Changing a nanobody against an RQC domain protein

The binder covers a mostly helical surface of an RQC domain protein from Bacillota, along with nearby loops. It is a nanobody of 124 residues, numbered sequentially here and not by an antibody scheme. All structures and binding effects are computed, not measured, and may be mistaken.

Target sequence: MSRRVNRIPVVLDTGNVKELFPEDIKMILRAADMCIMKAARNMLAKILKGSKDKKVLELKLDECPAYGYYHNMKLADIMHYIDWMIDEDYLRIEYEGRLPLLVFSDEGWAIEKETFAQELYQQFCLDVKENNPRVIHKLIKVNRKVILRILDIIEEEGNKEFIPCLEAYKKIETKRIGRRIIEVEKTIKDKV

Starting nanobody: QVQLVESGGGSVQAGGSLRLSCAASGSISSIEYMAWFRQAPGKGREGVAVIGSSSYYADAVKGRFTISQDNAKNTLYLQMNSLKPEDTAMYYCAAALSKLSPDRLFRSHRYLYWGQGTQVTVSS

Co-folded model of the target and the binder:
């Protein structure tokens, strides 16, 4: 039997939103990363509102750095911002069955990948000063494209404090990431 | 993080020239486009020139302004010739992280890193 389903319609309403500031775009995308292929716009609005909704707390979405970024706004106005993000192609809707779920556009992902990579790089800069093996445990849980971006940042910044971490990490990585680690180590060891 | 620092602004008589510079530092490998925007008092921020694989210009500056970059020094330039009083504005360097369709190149919200600006004043 064919699985034809009635899709829940999505009608965008940007209200009076003309343009958002770059920081708003980054923070909405940072929260949206928690929702990709998992939830619709309403959950994203609740995260940004800082909602104490049971589902938000059960899924630990209150741990998102963007949680409550718009705590002083009405949910309806937050939805206008989210719809503006979709209208401007930072976010898109893809259906899973009848459900309209959030996904990144290419531009939205490029922004969030950079935002998250920079966030983790800064956290890891503190951890590597202690030669803390926690860095590797955190790295293995991260999206592989974000890991590659973190390695690029380490290379560009030339932070030699990462060398012990990179030596340990390359022992458990063999494919593209493993090769990238070797290149990054060589580059930063050669820097003055 | 990406830091952008503009320099080269100043006062000049109409018909004169200035060259603006923007030094980019930090984690710059993610940048797809660099751009100059400007904002006159009481007006919105407007795009002036964009550089990626090609260069693009606002109609008001075509033939007078040239955008360029020196990748070895991570520096963006704007050569401004035949300056007019209408060119008086705060000039900003900006960077975008993704490829943009042509209709979005001059949309300021597409640029997520910004310098603090450098003032250009053209007297008649």
């Amino acid at each position: 039997m064919s699985r034809r389903v009635n899709r829940i319609p999505v009608v965008l309403d940007t209200g009076n939103v003309k343009e958002l500031f770059p920081e708003d775009i980054k923070m909405i995308l940072r929260a949206a990363d928690m929702c990709i292929m998992k939830a619709a716009r309403n959950m994203l609005a609740k995260i940004l509102k800082g909602s104490k909704d049971k589902k938000v707390l059960e899924l630990k979405l209150d741990e998102c750095p963007a949680y409550g970024y718009y705590h002083n706004m009405k949910l309806a106005d937050i939805m206008h911002y989210i719809d503006w993000m979709i209208d401007e192609d930072y976010l898109r809707i893809e259906y899973e069955g009848r459900l309209p779920l959030l996904v990144f556009s290419d531009e939205g992902w490029a922004i969030e990948k950079e935002t998250f990579a920079q966030e983790l790089y800064q956290q890891f800069c503190l951890d590597v000063k202690e030669n803390n093996p926690r860095v590797i445990h955190k790295l293995i849980k991260v999206n592989r494209k974000v890991i590659l971006r973190i390695l690029d940042i380490i290379e560009e910044e030339g932070n030699k404090e990462f060398i012990p971490c990179l030596e340990a990490y390359k022992k458990i990585e063999t494919k593209r990431i493993g090769r990238r680690i070797i290149e990054v180590e060589k580059t930063i060891k050669d820097k003055v | 993080q990406v830091q952008l620092v503009e320099s080269g602004g100043g006062s000049v008589q109409a018909g004169g020239s200035l060259r603006l510079s923007c030094a980019a530092s930090g984690s710059i490998s993610s940048i797809e486009y660099m751009a100059w925007f400007r904002q006159a008092p009481g007006k919105g921020r407007e795009g002036v020139a964009v550089i990626g694989s090609s260069s693009y210009y606002a109609d008001a500056v075509k033939g007078r302004f040239t955008i360029s970059q020196d990748n070895a020094k991570n520096t963006l330039y704007l050569q401004m010739n035949s300056l007019k009083p209408e060119d008086t504005a705060m000039y900003y360097c900006a960077a975008a992280l993704s490829k943009l369709s042509p209709d979005r190149l001059f949309r300021s919200h597409r640029y997520l890193y910004w310098g603090q600006g450098t003032q250009v004043t053209v007297s008649s």

At the start, the binder's CDR1 loop lies by target Q118, R149, E156 and E157, while CDR3 reaches E88, Y90, E107 and their neighbors. Each candidate makes one change to the best design so far and is compared with it.

1. Q: Is the S29I variant predicted to be the better binder here? A: No, it is predicted to be far worse. In CDR1, S29 hydrogen-bonds to target R149 and E156, and its backbone also bonds to E156. With isoleucine, the binder cannot be placed reliably, probably because a branched, greasy side chain replaces a small hydroxyl between charged residues.

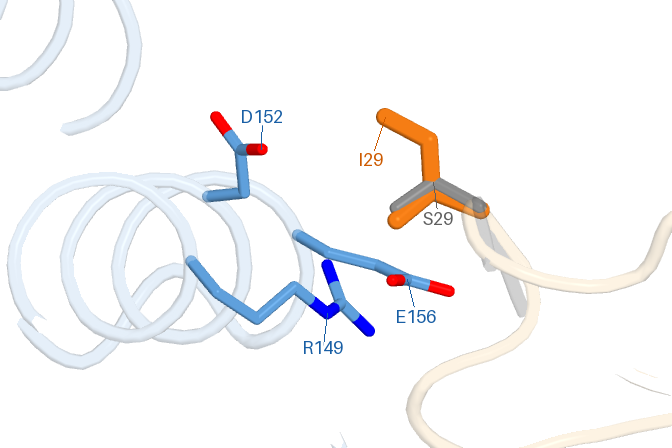
S29I beside target R149, D152 and E156, with the old side chain gray, the new one orange and target residues blue. Only one of the repeated predictions is pictured each time, with dashes for its possible hydrogen bonds; only those that persist from model to model count as bonds in the text.

2. Q: In which direction does L100E push predicted binding? A: Nowhere; it stays about level, and the change is not kept. L100 in CDR3 only grazes target E107. Glutamate packs against that residue but brings like charges together, while binder S30 gains a hydrogen bond to target R149. Gains and costs may cancel.

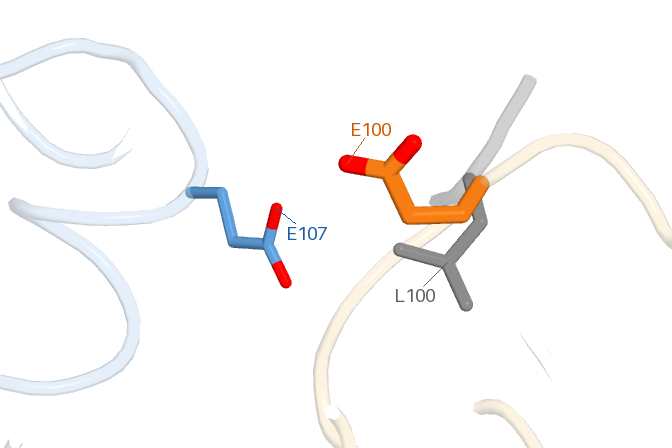
L100E next to target E107.

3. Q: Assume S30A were introduced. Is binding predicted to drop? A: No, it is predicted to rise, and this becomes the best design so far. Serine and alanine at this CDR1 position both only brush target E114 and R149. The hydroxyl seems dispensable, but the contacts do not explain the gain.

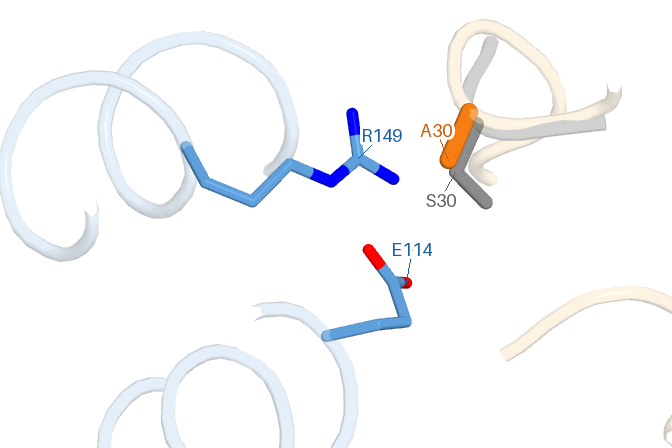
S30A with target E114 and R149.

4. Q: Might the R110E variant be expected to bind more poorly? A: Yes, much poorer binding is expected. R110 in CDR3 forms salt bridges with target E88 and E107, hydrogen-bonds to the E88 backbone and packs against Y90. Glutamate leaves the complex without a dependable arrangement, plausibly because reversing the charge turns attraction into repulsion.

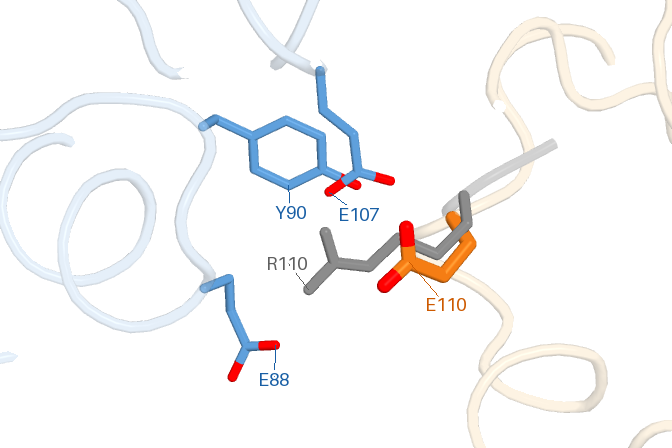
R110E among target E88, Y90 and E107.

5. Q: Does S98K sacrifice predicted binding strength? A: Yes, a great deal. S98 in CDR3 rests against target E107. Lysine might seem a natural partner for that acid, but it makes no lasting contact, and binder R104 loses its salt bridge to target D89. The longer side chain may unsettle the loop.

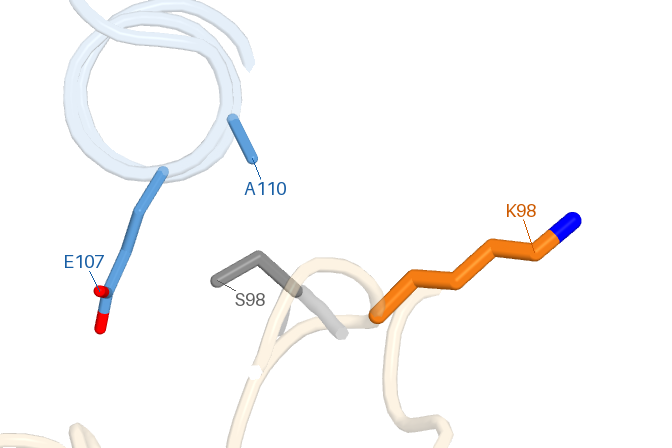
S98K near target E107 and A110.

6. Q: Could R107K cost the binder some of its grip? A: No, the predicted grip tightens, and the change joins S30A in the best design so far. R107 in CDR3 has a salt bridge to target E88, whereas lysine holds no steady contact. Elsewhere, the backbones of binder Q1 and I28 gain hydrogen bonds to target E157 and E156 respectively, and S27 packs against E156. The benefit may come indirectly, from better seating of CDR1.

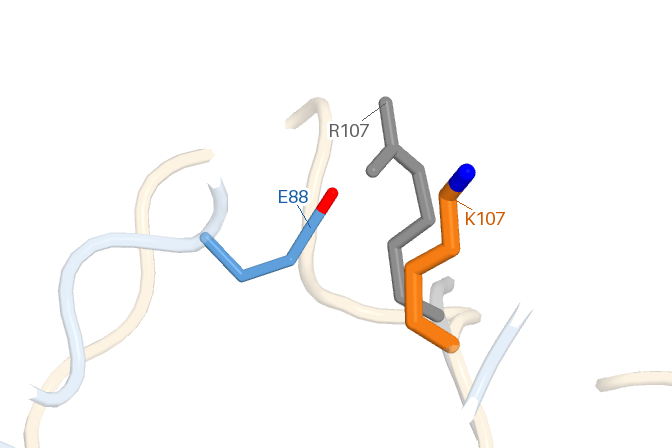
R107K alongside target E88.

7. Q: Is the D103E variant predicted to be the better binder? A: No, it is predicted to be comparable, so D103 stays. Neither acid at this CDR3 position keeps in touch with the target, which probably explains why the extra length matters little. Binder L112 loses its packing on target E114 without evident cost.

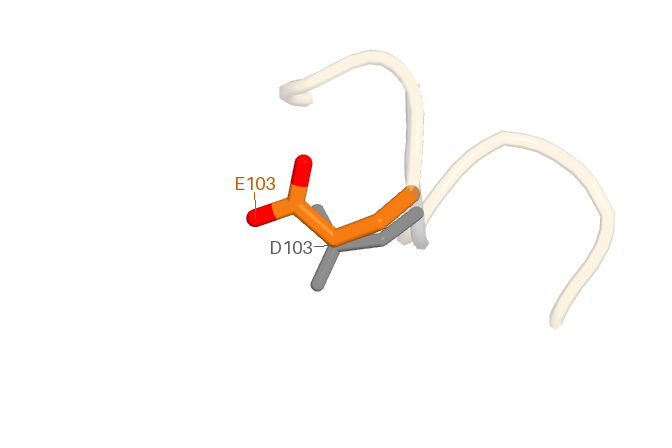
D103E, with no target residue close enough to be drawn.

8. Q: In which direction does Y111R push predicted binding? A: Sharply downward. Y111 in CDR3 has only a glancing contact with target P22, yet the arginine variant yields no trustworthy placement. So light a contact does not explain the loss; the aromatic ring may support the loop's shape.

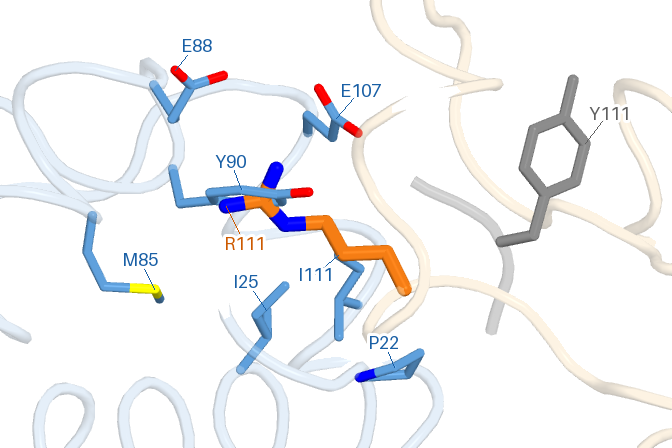
Y111R, laid onto the earlier design's pose, with target P22, I25, M85, E88, Y90, E107 and I111.

9. Q: Assume S29Q were introduced. Is binding predicted to drop? A: Yes, steeply. Glutamine keeps the backbone hydrogen bond to target E156 and packs against it, but loses serine's side-chain bonds to R149 and E156. Polarity alone seems insufficient: a longer side chain probably overshoots partners that serine reaches neatly.

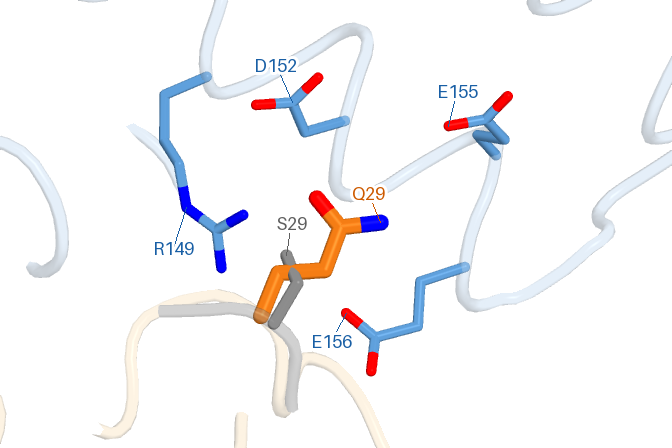
S29Q with target R149, D152, E155 and E156.

10. Q: Might the R110V variant be expected to bind more poorly? A: Yes, far weaker binding is expected. Short, uncharged valine scarcely reaches target Y90 and E107 and makes none of arginine's polar contacts. Binder R104 takes over the salt bridge and backbone bond to target E88, apparently without making up the loss.

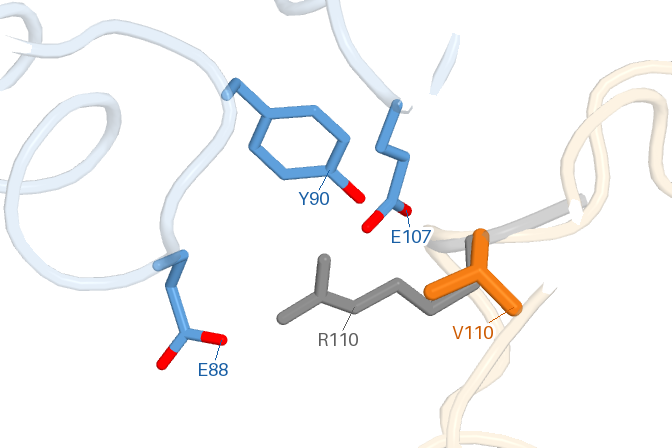
R110V facing target E88, Y90 and E107.

11. Q: Does S29D sacrifice predicted binding strength? A: Yes, heavily. Serine's bonds to target R149 and E156 give way to a complex that cannot be modelled with confidence. Aspartate could in principle pair with R149, but target D152 and E156 are close and would likely repel it. Like isoleucine and glutamine, it is also larger than serine.

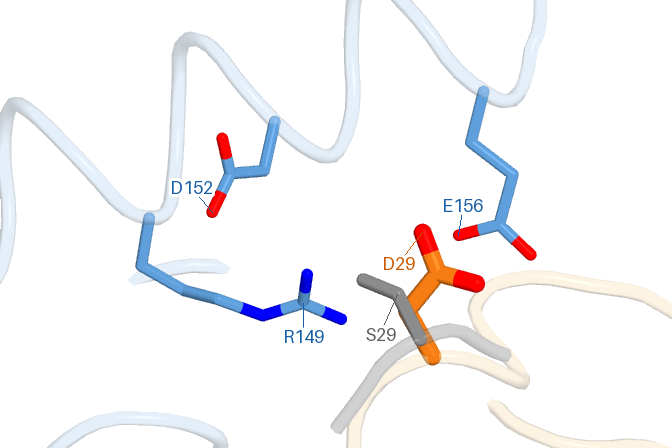
S29D near target R149, D152 and E156.

12. Q: Could I28T cost the binder some of its grip? A: No, the predicted grip stays much as before, and I28 is retained. This CDR1 residue bonds to target E156 through its backbone, and threonine does the same. That probably makes the side chain less important.

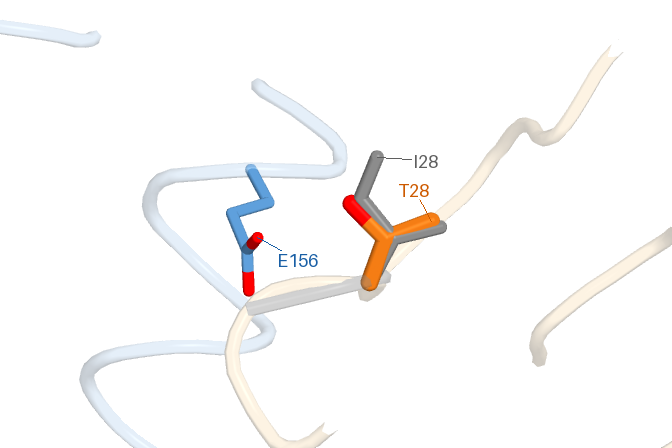
I28T beside target E156.

13. Q: Is the L112I variant predicted to be the better binder? A: Yes, it is predicted to be better, and joins S30A/R107K in the best design so far. In CDR3, leucine packs against the charged target residues K26 and E114, whereas isoleucine settles on I111, arguably a more suitable hydrophobic partner. Binder S27 also gains a hydrogen bond to target E157, though R110 stops packing against E107.

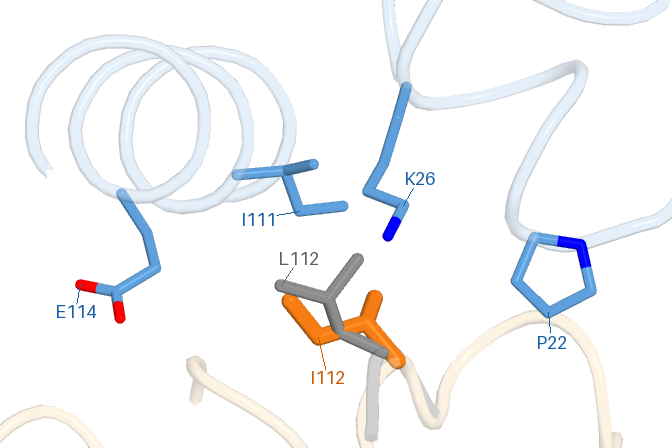
L112I among target P22, K26, I111 and E114.

14. Q: In which direction does R110F push predicted binding? A: A long way downward. Phenylalanine preserves the packing on target Y90, but loses the salt bridges to E88 and E107 and the bond to the E88 backbone. Bulk evidently cannot stand in for charge and hydrogen bonding here.

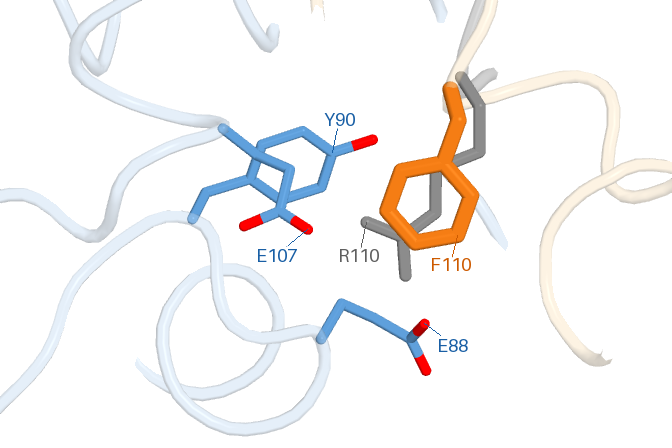
R110F with target E88, Y90 and E107.

15. Q: Assume L97K were introduced. Is binding predicted to drop? A: Yes, severely. L97 in CDR3 nestles against target A110, I111 and E114, and with lysine no convincing bound arrangement emerges. Despite the nearby acid, this spot appears to favor hydrophobic packing, and burying a charge there would be costly.

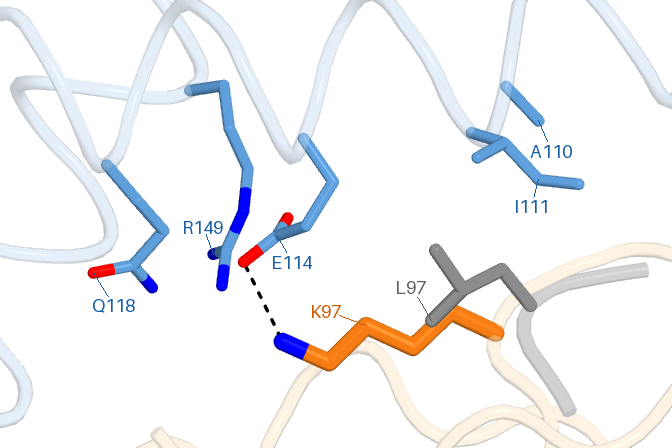
L97K near target A110, I111, E114, Q118 and R149.

16. Q: Might I28T, now alongside L112I, be expected to bind more poorly? A: No; predicted binding is similar, and the change is again left out. Threonine keeps isoleucine's backbone bond to target E156, supporting the idea that the main chain does the work here.

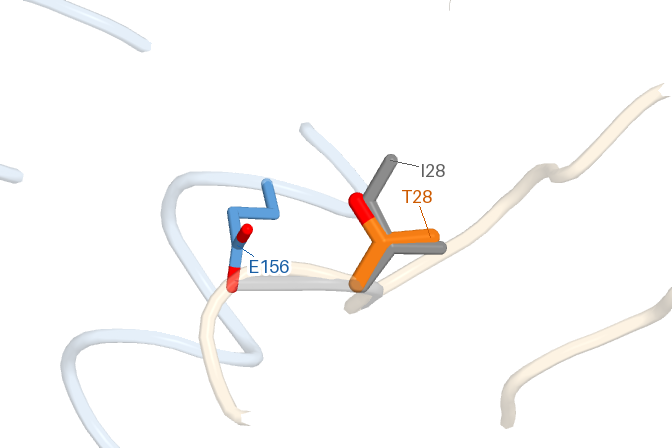
I28T next to target E156.

17. Q: Does S27W sacrifice predicted binding strength? A: Yes, it does. S27 in CDR1 hydrogen-bonds to target Q118, R149 and E157. Tryptophan extends the packing to Y121 and Q122 and still bonds to R149 and E157, but loses the hydrogen bond to Q118. Backbone bonds from this position and binder Q1 to target E157 also vanish. The added surface seems not to repay the disturbed polar network.

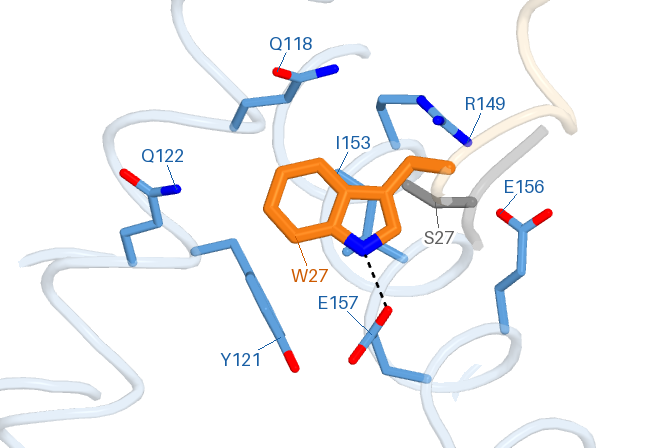
S27W with target Q118, Y121, Q122, R149, I153, E156 and E157.

18. Q: Could R110I cost the binder some of its grip? A: Yes, the predicted grip loosens greatly. Isoleucine only skims target Y90 and E107, and arginine's polar contacts are gone. Binder R104 again turns to target E88, giving up its salt bridge to D89. Every replacement tried at position 110 removes the positive charge, the likeliest common cause of their poor showing.

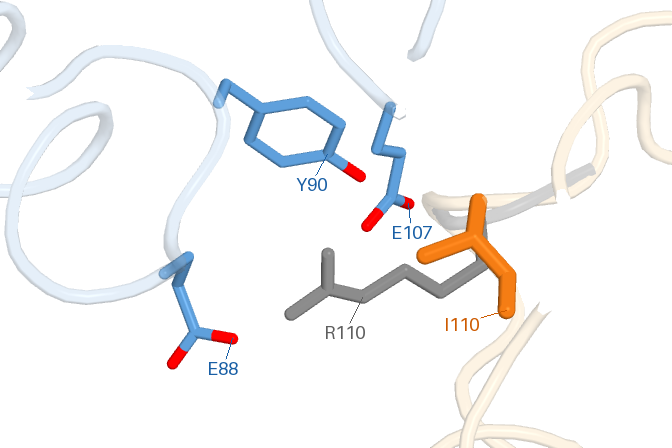
R110I among target E88, Y90 and E107.

The best design overall carries S30A/R107K/L112I. It is predicted to bind far better than the starting nanobody, and its interface is modelled with confidence.

Final sequence: QVQLVESGGGSVQAGGSLRLSCAASGSISAIEYMAWFRQAPGKGREGVAVIGSSSYYADAVKGRFTISQDNAKNTLYLQMNSLKPEDTAMYYCAAALSKLSPDRLFKSHRYIYWGQGTQVTVSS

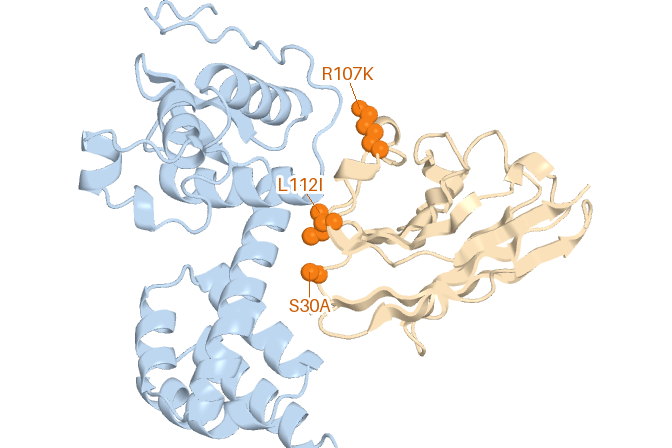
The whole final complex, with the target pale blue, the binder pale orange and the side chains that differ from the start as orange spheres.

What does this target want from a binder? In CDR1, the predictions favor small hydroxyl side chains: S27 against target Q118 and E157, and S29 between R149 and E156. Position 28 contributes its backbone and accepts threonine, while alanine is preferred to serine at 30.

In CDR3, they favor arginine at 110 to bridge target E88 and E107, leucine at 97 against A110 and I111, and isoleucine at 112 against I111. They also favor keeping S98 and Y111, with lysine over arginine at 107. Binder H109, against target W84 and Y90, and R104, paired with D89 and E107, also support the modelled interface, though neither is varied here.

The predictions argue against enlarging positions 27 or 29, removing the positive charge at 110, or adding one at 97, 98 or 111. Although this surface is rich in acids, it appears to reward positive charge only where the side chain fits.